Mutations in an antibody Fv modelled against a DUF1772-domain protein

The surface covered by the binder consisted of a largely polar helical stretch and a neighbouring loop bearing hydrophobic side chains and a glutamate. It belonged to a DUF1772-domain-containing protein from Botryosphaeriales. All structures and outcomes here were computed, and remain plausible predictions that no experiment has checked.

Target sequence: MDKVLPVIHLVQAAGSAYTLYFCFVSIKGLKQYEKQSEKAAEYSATAAEQLHKTRMTQGNALVTALTSLLTSSFLLYTAVRPGESSHPSSSPWLSIGLNAGNIANTLLTRSHVAGFWGSKAKVPFVEGYNEAISSTAQIIKSLERLAVGWSFSAAVTVVGMLMGR

Starting Fv: VH: EVQLVESGGGLVQPGGSLRLSCAASEFTFSDYPMSWVRQAPGKGLEWVSVILESGKTYYADSVKGRFTISRDNSKNTLYLQMNSLRAEDTGVYYCARQDPAYLGYWGQGTLVTVSS VL: DIQMTQSPSSLSASVGDRVTITCQASQDIYKKLNWYQQKPGKAPKLLIFDATTLATGVPSRFSASGSGTDFTFTISSLQPEDIATYYCHQGFSDPWTFGQGTRLEIK

The two are predicted to dock like this:
């Protein structure tokens, strides 16, 4: 029991870093597409909306992955910190809150990204775009896995709380 | 505004060679793919070739092995080297700047006539 | 190769008329369909990209719709300066291909 949560949080941190990597790959791959699209966005509301959704989906994924990385790293640190008996009942409630928040955040972000990118097709002669589509598919998969990981972490935390009362 | 000016068209015999140039201005030339599109007299448009920002090239099957697209980013110039010309290559050749998945800006074209 | 079929091949209409041109792709190209206008003796000009989006500076009387294989281009009120040949173009697959063109004339 004492070693289960540290391992879970380590896996969550690694998965979060992996998701974050694909966020950067995706954003880099979209750089030329966005530069080439900005001219059209000046004069077309439809083009401006598509560019905005492109930026918002990738930005939200980046923020979600970073949040997951920071919170999993925090929970790992508190789980492995030696020589400190600072585990009051409020520590389990903070852990439950962070788990619940990350479950909601990863699921909502996954739905948001998939809703915009799920129908996007690769096209020829547009550098970086097809790589960005591929990396966004990995982001979607990774967010699903993180949601499962945070749900498992939450379940273990609740069981530990009930048994340790 | 984006400006594209083609030159180098003319009359050439079958089997001959010709090099087209396209001078670009009013945009960052190195940031964009550039394409050639041709139009036979009284006919529709036919895509010929593209060169990407990276220098990677693609060709229509009808010109593959005979035409070579190139660019010189220091001179803001796109080129099309046409070898082993055939009568069916006759037409107006346009250079165009590629924006994502479409051809946003076109030059006025240069006429190539391949005739005995 | 993806074949693009325009209909009709030519069209006569009066000033003020609503004009509709269709384009059919031989396979699903999603929304990767563009429309160009070519006036006599001039280079083509982009009017519409990604099936529905007006290019910079294009009058609002031009519009388009469609996805998949069937696409429609519309001029809501024909003007004398709209005399041209119109081409659809798929940007989905190598090689890029154009429709045969639709010649638009004033009655």

Binder residues are marked heavy or light and numbered sequentially along each chain; residues without a chain label belong to the target. At the start, F125 in the target loop was surrounded by heavy W47, V50, L52 and Y58 and light D94 and W96, while heavy Q98 hydrogen-bonded to its backbone. The light chain also covered A121 and V123, and heavy CDR2 met E127. Along the helix, the heavy chain contacted Y33, K35 and Q36, and the light chain reached A40 and Y43.

1. The first mutant combined Y to F at heavy position 32, Y to W at heavy position 58 and Y to R at light position 30. Predicted affinity increased over the starting design, and this became the running best. Both heavy positions kept their partners, with heavy F32 against Q36 and heavy W58 against F125. Light Y30 had rested on A121, whereas the arginine hydrogen-bonded to the S119 backbone. A long, flexible donor plausibly suited the exposed carbonyls of a loop, although this mutant alone could not apportion the gain.

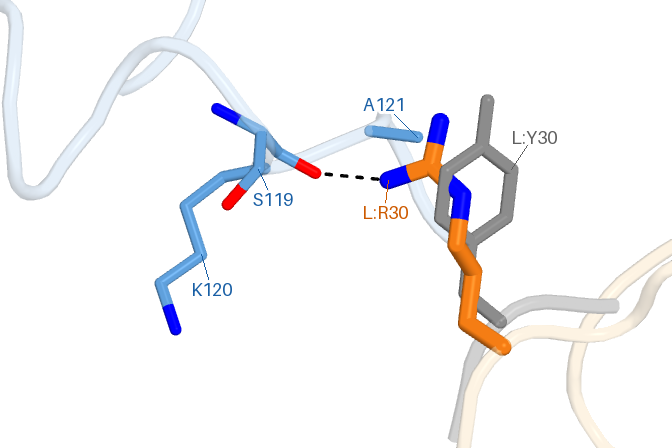
Y to R at light position 30 is shown with S119, K120 and A121, with the old side chain in gray, the new one in orange and target residues in blue. In every panel, a dashed line is a polar contact in that particular model; some don't hold up in repeat predictions, and the text doesn't count them.

2. With D to S at heavy position 31 and R to Y at heavy position 97, the mutant scored far below the running best. Heavy D31 had lain against K35 and made a backbone hydrogen bond with Q36, while heavy R97 had no consistent target partner. The mutant could not be placed reliably on the target. Serine removed a negative charge beside a lysine, and tyrosine may have disturbed the base of heavy CDR3, but these effects were not separated.

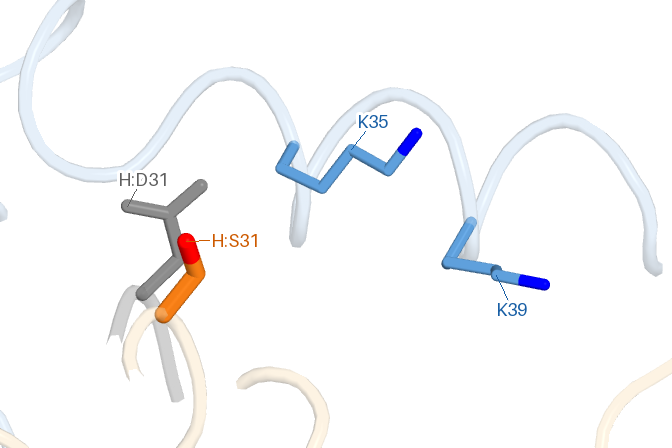
D to S at heavy position 31 is shown with K35 and K39.

3. Three heavy-chain mutations, T to I at position 28, E to H at position 53 and R to A at position 97, sharply decreased predicted affinity. Of the original residues, only heavy E53 had steadily engaged the target, through hydrogen bonds to Q32 and Q36. No dependable binding arrangement emerged. Replacement of heavy R97 was shared with mutant 2, suggesting a structural role for this arginine, though it was never changed alone.

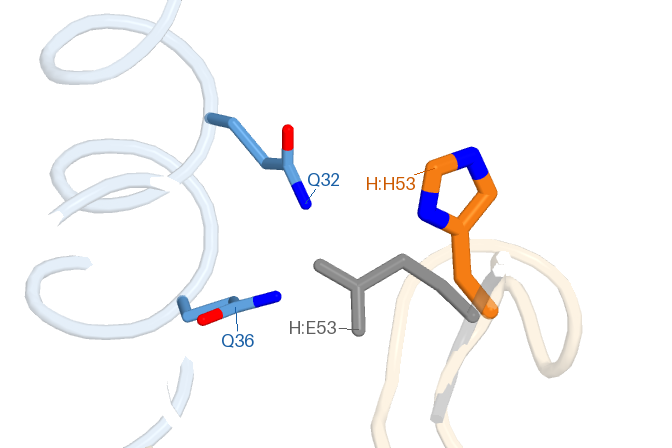
E to H at heavy position 53 is overlaid on the earlier design's pose, beside Q32 and Q36.

4. The single mutation E to Q at heavy position 53 left predicted affinity about the same and was not retained. The glutamate had hydrogen-bonded to Q32 and Q36 but sat near the like charge of E127. Neutral glutamine gave up those bonds and rested against E127. Backbone hydrogen bonds appeared between heavy S54 and E127 and between heavy Q98 and Q36, while that between heavy D31 and Q36 disappeared. Relief of repulsion and the new bonds may have roughly offset the losses.

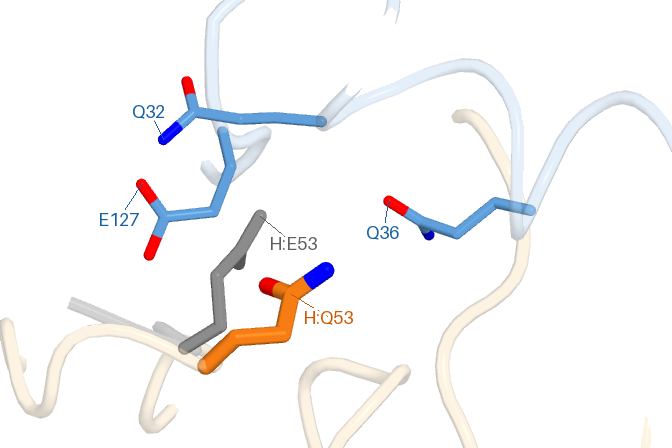
E to Q at heavy position 53 is shown with Q32, Q36 and E127.

5. A mutant carrying A to W at heavy position 101 and K to Y at light position 32 scored above the running best and replaced it. Heavy A101 had only grazed V123 and V126, whereas the tryptophan lay against Y33, V123 and Y129, spanning helix and loop. Light Y32 preserved the lysine's contact with V123 and added a hydrogen bond to the A121 backbone. Heavy P33 also came into contact with Q36. The aromatic rings probably covered this hydrophobic patch more fully, though the gain belonged to the pair.

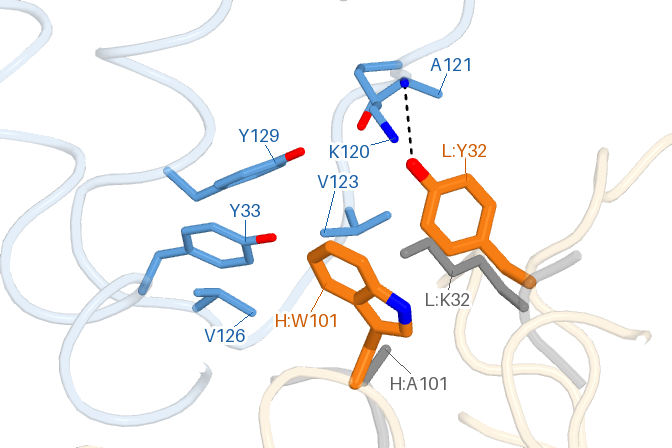
A to W at heavy position 101 and K to Y at light position 32 are shown with Y33, A121, V123, V126 and Y129.

6. Changing W to Y at light position 96 made no appreciable difference to predicted affinity, and the tryptophan was kept. Either side chain sat against F125, suggesting that a smaller aromatic ring was sufficient on this side of the pocket.

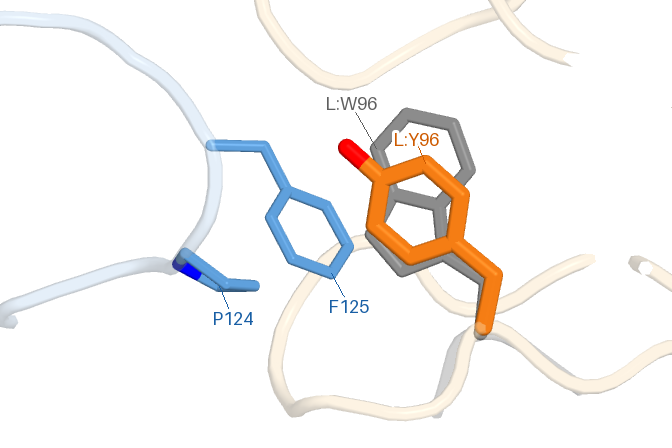
W to Y at light position 96 is shown with P124 and F125.

7. D to Y at heavy position 31 was paired with V to F at heavy position 50, and predicted affinity decreased greatly. In the running best, heavy D31 formed a salt bridge with K35 and a backbone hydrogen bond with Q36, and heavy V50 lined the pocket around F125. The mutant's position on the target was uncertain. Loss of the charge pair, crowding of F125 by the added ring, or both could have been responsible.

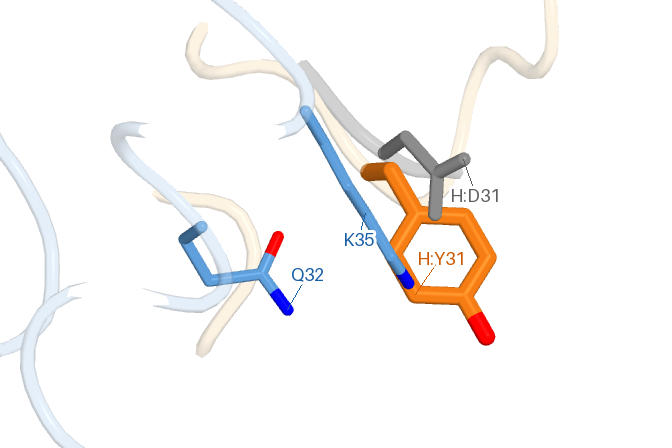
D to Y at heavy position 31 is overlaid on the earlier design's pose, beside Q32 and K35.

8. The combination of W to V at heavy position 101, R to M at light position 30 and A to M at light position 55 scored far below the running best. The binder shifted, with heavy V101 touching P124 in place of Y33, V123 and Y129, and light M30 meeting Q50 in place of S119 and A121. Light position 55 had no stable contact before or after. Heavy D31 lost its salt bridge to K35, and heavy F32 moved from Q36 to Y43. Removing a large ring and a hydrogen-bond donor together probably loosened the hold on the loop.

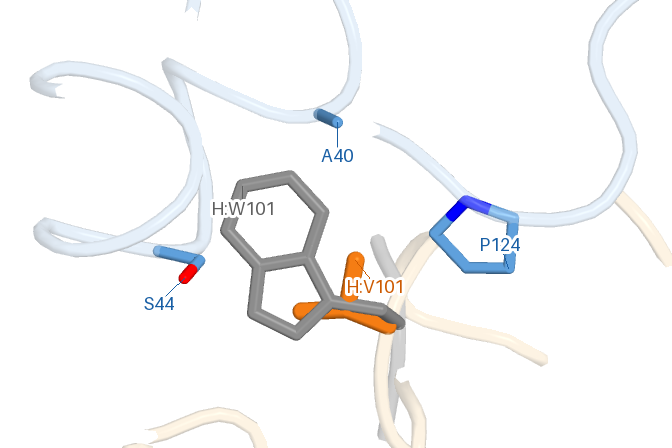
W to V at heavy position 101 is shown with A40, S44 and P124, with the earlier binder overlaid on the mutant's pose.

9. After F to Y at heavy position 32 and Q to R at heavy position 98, predicted affinity decreased steeply. Heavy F32 had contacted Q36 and K39, and heavy Q98 had hydrogen-bonded to the F125 backbone. The mutant adopted a different pose, in which the tyrosine had no regular partner and the arginine merely brushed A45 and T46. Because the starting design had accommodated heavy Y32, the longer, charged arginine near F125 was the likelier cause.

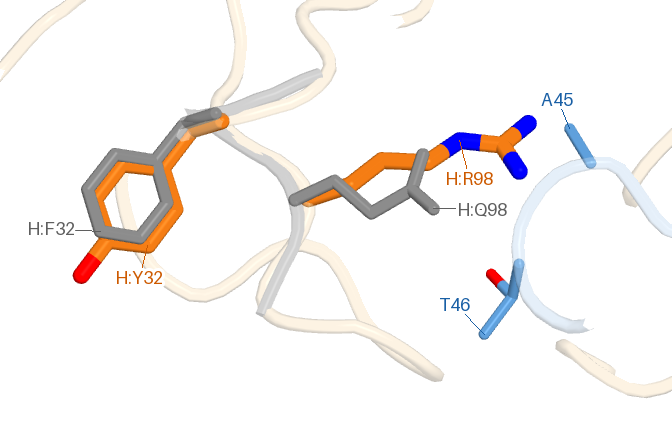
Q to R at heavy position 98 and F to Y at heavy position 32 are shown with A45 and T46, with the earlier binder overlaid on the mutant's pose.

10. This mutant carried L to I at heavy position 52, K to L at heavy position 56 and Y to D at light position 32, and it scored far below the running best. The binder sat differently on the target. Heavy position 52 moved from F125 to V123, and heavy position 56 exchanged a salt bridge with E127 for contact with Y33 and Q36. Light D32 paired with K122, replacing the tyrosine's contacts with A121 and V123. The new charge pair apparently could not compensate for the disrupted fit along the loop.

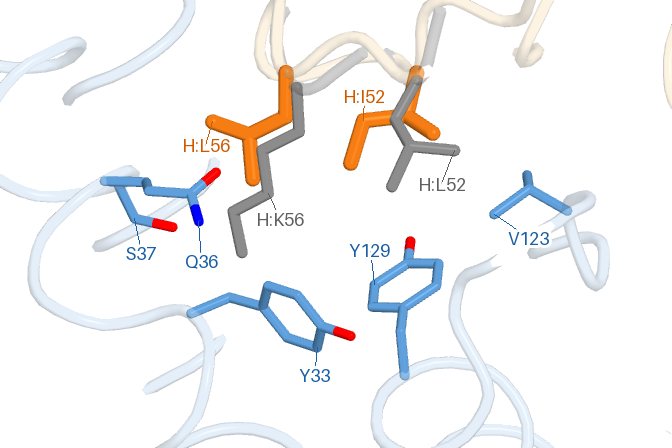
K to L at heavy position 56 and L to I at heavy position 52 are shown with Y33, Q36 and V123, with the earlier binder overlaid on the mutant's pose.

11. On its own, R to Y at light position 30 caused a large decrease in predicted affinity. The arginine had hydrogen-bonded to the S119 backbone and lain against A121, and restoring the starting tyrosine left no trustworthy pose. This isolated light R30 as important in the running best, perhaps because tyrosine lacked the reach and flexibility to make the same bond.

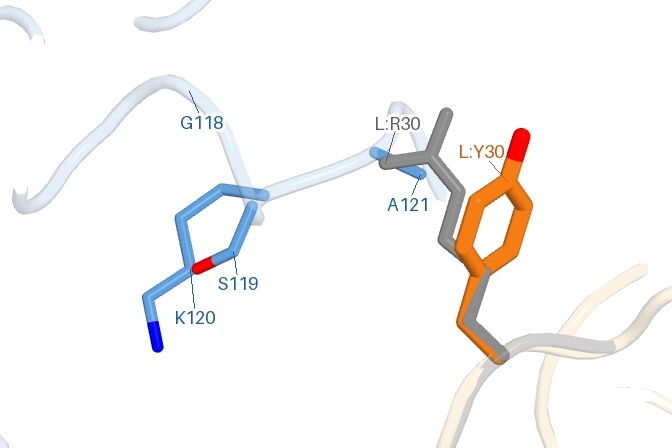
R to Y at light position 30 is overlaid on the earlier design's pose, beside G118, S119, K120 and A121.

12. With F to M at light position 92, the mutant scored about level with the running best and was not carried forward. The phenylalanine had rested on A121, whereas methionine only skimmed the stretch from A121 to P124. Heavy P100 also lost contact with V126. Close aromatic packing at this light-chain position therefore seemed to contribute little.

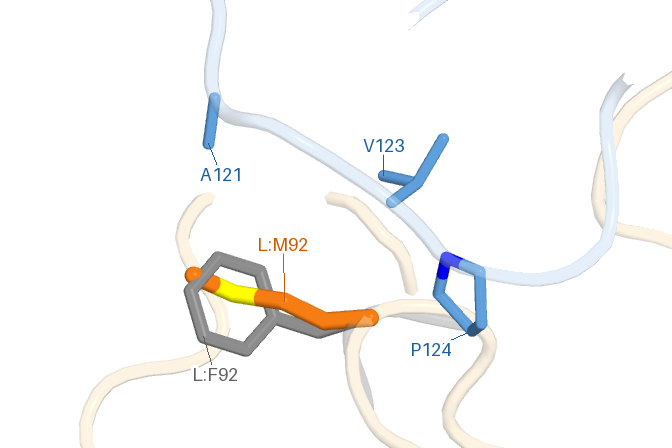
F to M at light position 92 is shown with A121, V123 and P124.

13. E to V at heavy position 53, S to K at heavy position 54 and A to V at light position 55 together left predicted affinity essentially unchanged, and none was kept. Heavy V53 still touched Q32 but shed both the hydrogen bond to Q36 and the negative charge near E127. Heavy V53 and K54 made backbone hydrogen bonds with E127, the serine's former partner, and light V55 gained contact with Y43. However, heavy K56 lost its salt bridge to E127, and heavy P100 left V126. Gains and losses appeared to cancel.

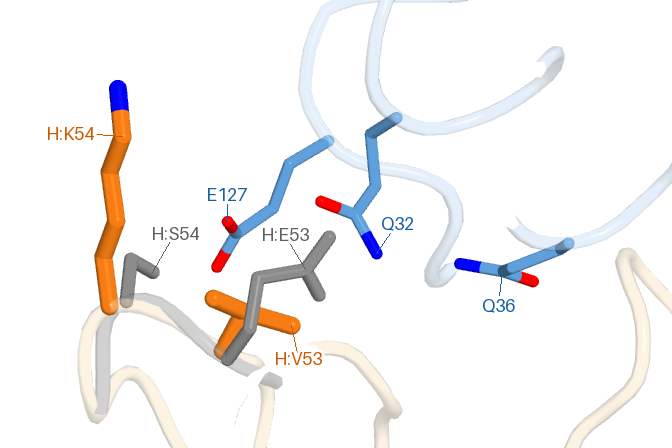
E to V at heavy position 53 and S to K at heavy position 54 are shown with Q32, Q36 and E127.

14. A lone mutation of S to H at heavy position 54 scored far below the running best. The serine had hydrogen-bonded to E127, which the histidine scarcely reached. Heavy P33 lost contact with Q36, and heavy E53 no longer lay near E127. Size alone was an unlikely explanation, since lysine had been tolerated here alongside other changes in mutant 13. The rigid ring may instead have prevented hydrogen bonding to E127.

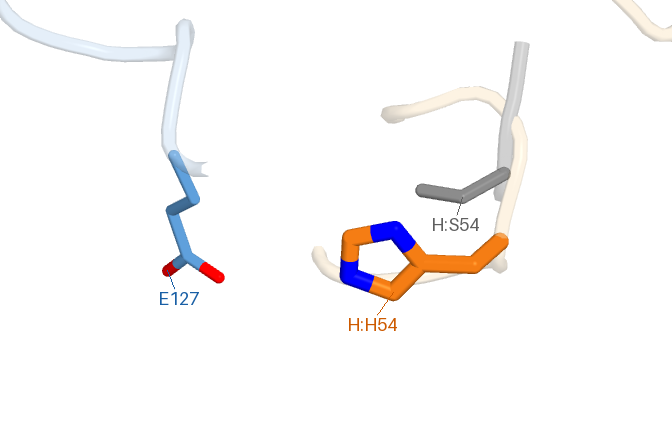
S to H at heavy position 54 is shown with E127.

15. When G to K was introduced at heavy position 104, predicted affinity increased, and the mutant became the running best. The glycine had made no lasting contact, whereas the lysine lay against Y43. Heavy D99 gained contacts with A40 and Y43, and heavy W101 with V126, although heavy Q98 lost its hydrogen bond to the F125 backbone. Lysine's long aliphatic segment can lie along an aromatic ring, and fuller coverage of this end of the helix probably outweighed the lost bond.

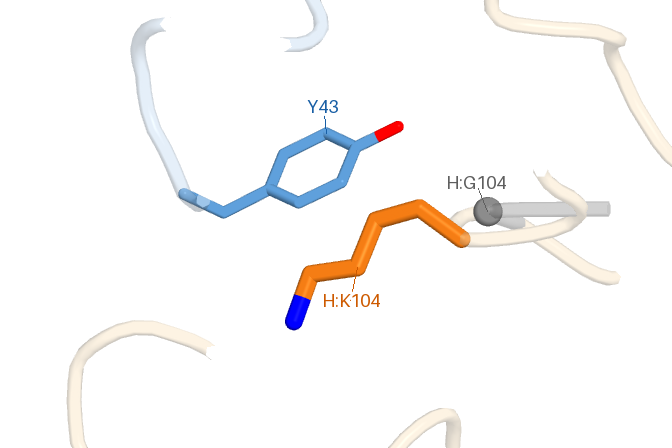
G to K at heavy position 104 is shown with Y43.

16. Combining P to Y at heavy position 33 with D to Q at light position 50 greatly decreased predicted affinity. Heavy P33 had sat against Q36, while light D50 had only marginal contact with T46. No reliable complex was obtained, so new contacts could not explain the result. A bulky ring replacing a compact proline near the centre of the interface was a plausible, but unisolated, cause.

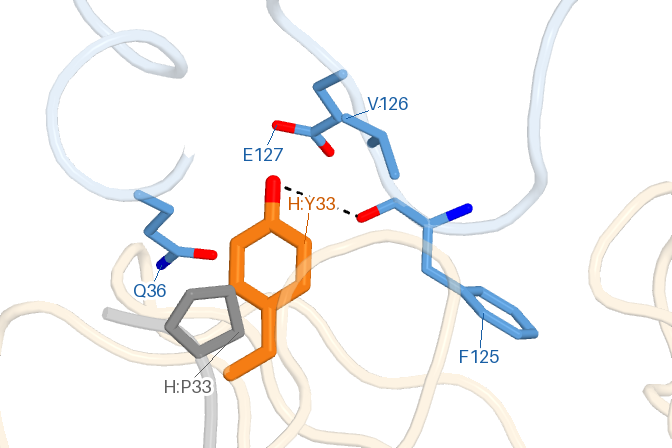
P to Y at heavy position 33 is shown with Q36, F125, V126 and E127.

17. The mutant with E to Y at heavy position 53 and F to M at light position 92 scored far below the running best. Heavy E53 had touched Q32 and hydrogen-bonded to Q36, and light F92 had covered A121. The mutant's pose remained unresolved. Since light M92 had been neutral in the previous running best, suspicion fell on the tyrosine, which may have been too bulky for the space between the helix and E127.

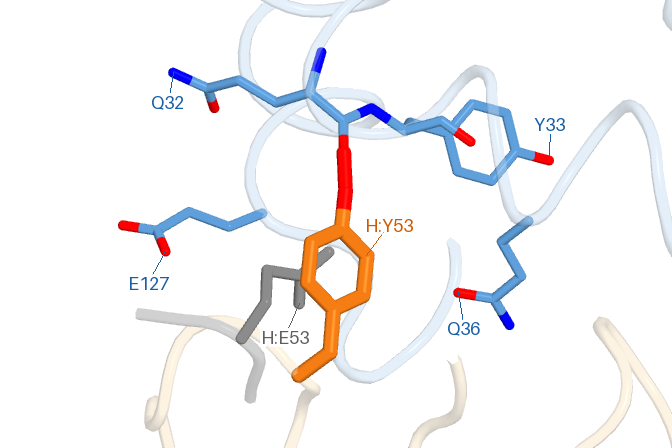
E to Y at heavy position 53 is shown with Q32, Y33, Q36 and E127.

The best design overall was mutant 15, which scored far above the starting design and had a confidently predicted interface. It carried heavy F32, W58, W101 and K104 and light R30 and Y32, accumulated through mutants 1, 5 and 15.

Final Fv: VH: EVQLVESGGGLVQPGGSLRLSCAASEFTFSDFPMSWVRQAPGKGLEWVSVILESGKTWYADSVKGRFTISRDNSKNTLYLQMNSLRAEDTGVYYCARQDPWYLKYWGQGTLVTVSS VL: DIQMTQSPSSLSASVGDRVTITCQASQDIRKYLNWYQQKPGKAPKLLIFDATTLATGVPSRFSASGSGTDFTFTISSLQPEDIATYYCHQGFSDPWTFGQGTRLEIK

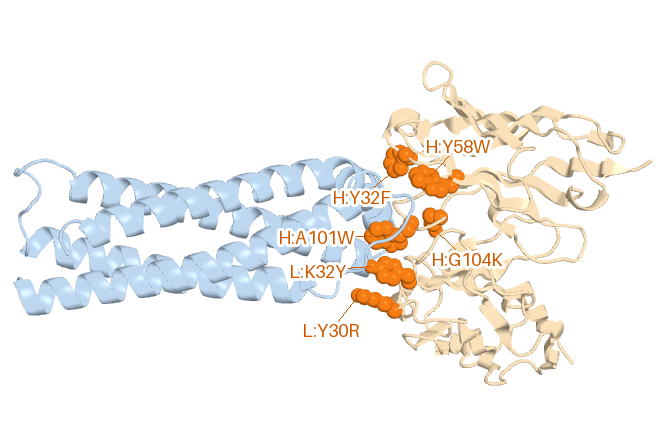
The whole final complex is shown with the target in pale blue, the binder in pale orange and the side chains that differ from the start as orange spheres.

Taken together, the predictions favoured a binder that held the target's loop and helix at once. F125 was enclosed by a mostly hydrophobic pocket of heavy W47, V50, L52 and W58 and light D94 and W96, with tyrosine also acceptable at light position 96. Aromatic residues at heavy position 101 and light position 32 were favoured as a pair over the patch around V123, and arginine at light position 30 suited the S119 backbone. E127 was served by a hydrogen bond from heavy position 54 and a salt bridge from heavy K56, the latter apparently replaceable. Along the helix, the best design kept an acidic heavy D31 opposite K35 and heavy F32 and P33 against Q36, and benefited from lysine at heavy position 104 against Y43.

The predictions most directly disfavoured tyrosine at light position 30 and histidine at heavy position 54. With less certainty, because the mutations came in combinations, they argued against new aromatic rings at heavy positions 31, 33, 50 and 53, arginine at heavy position 98, a small residue at heavy position 101, aspartate at light position 32, and replacement of heavy R97, even though that residue made no steady contact with the target.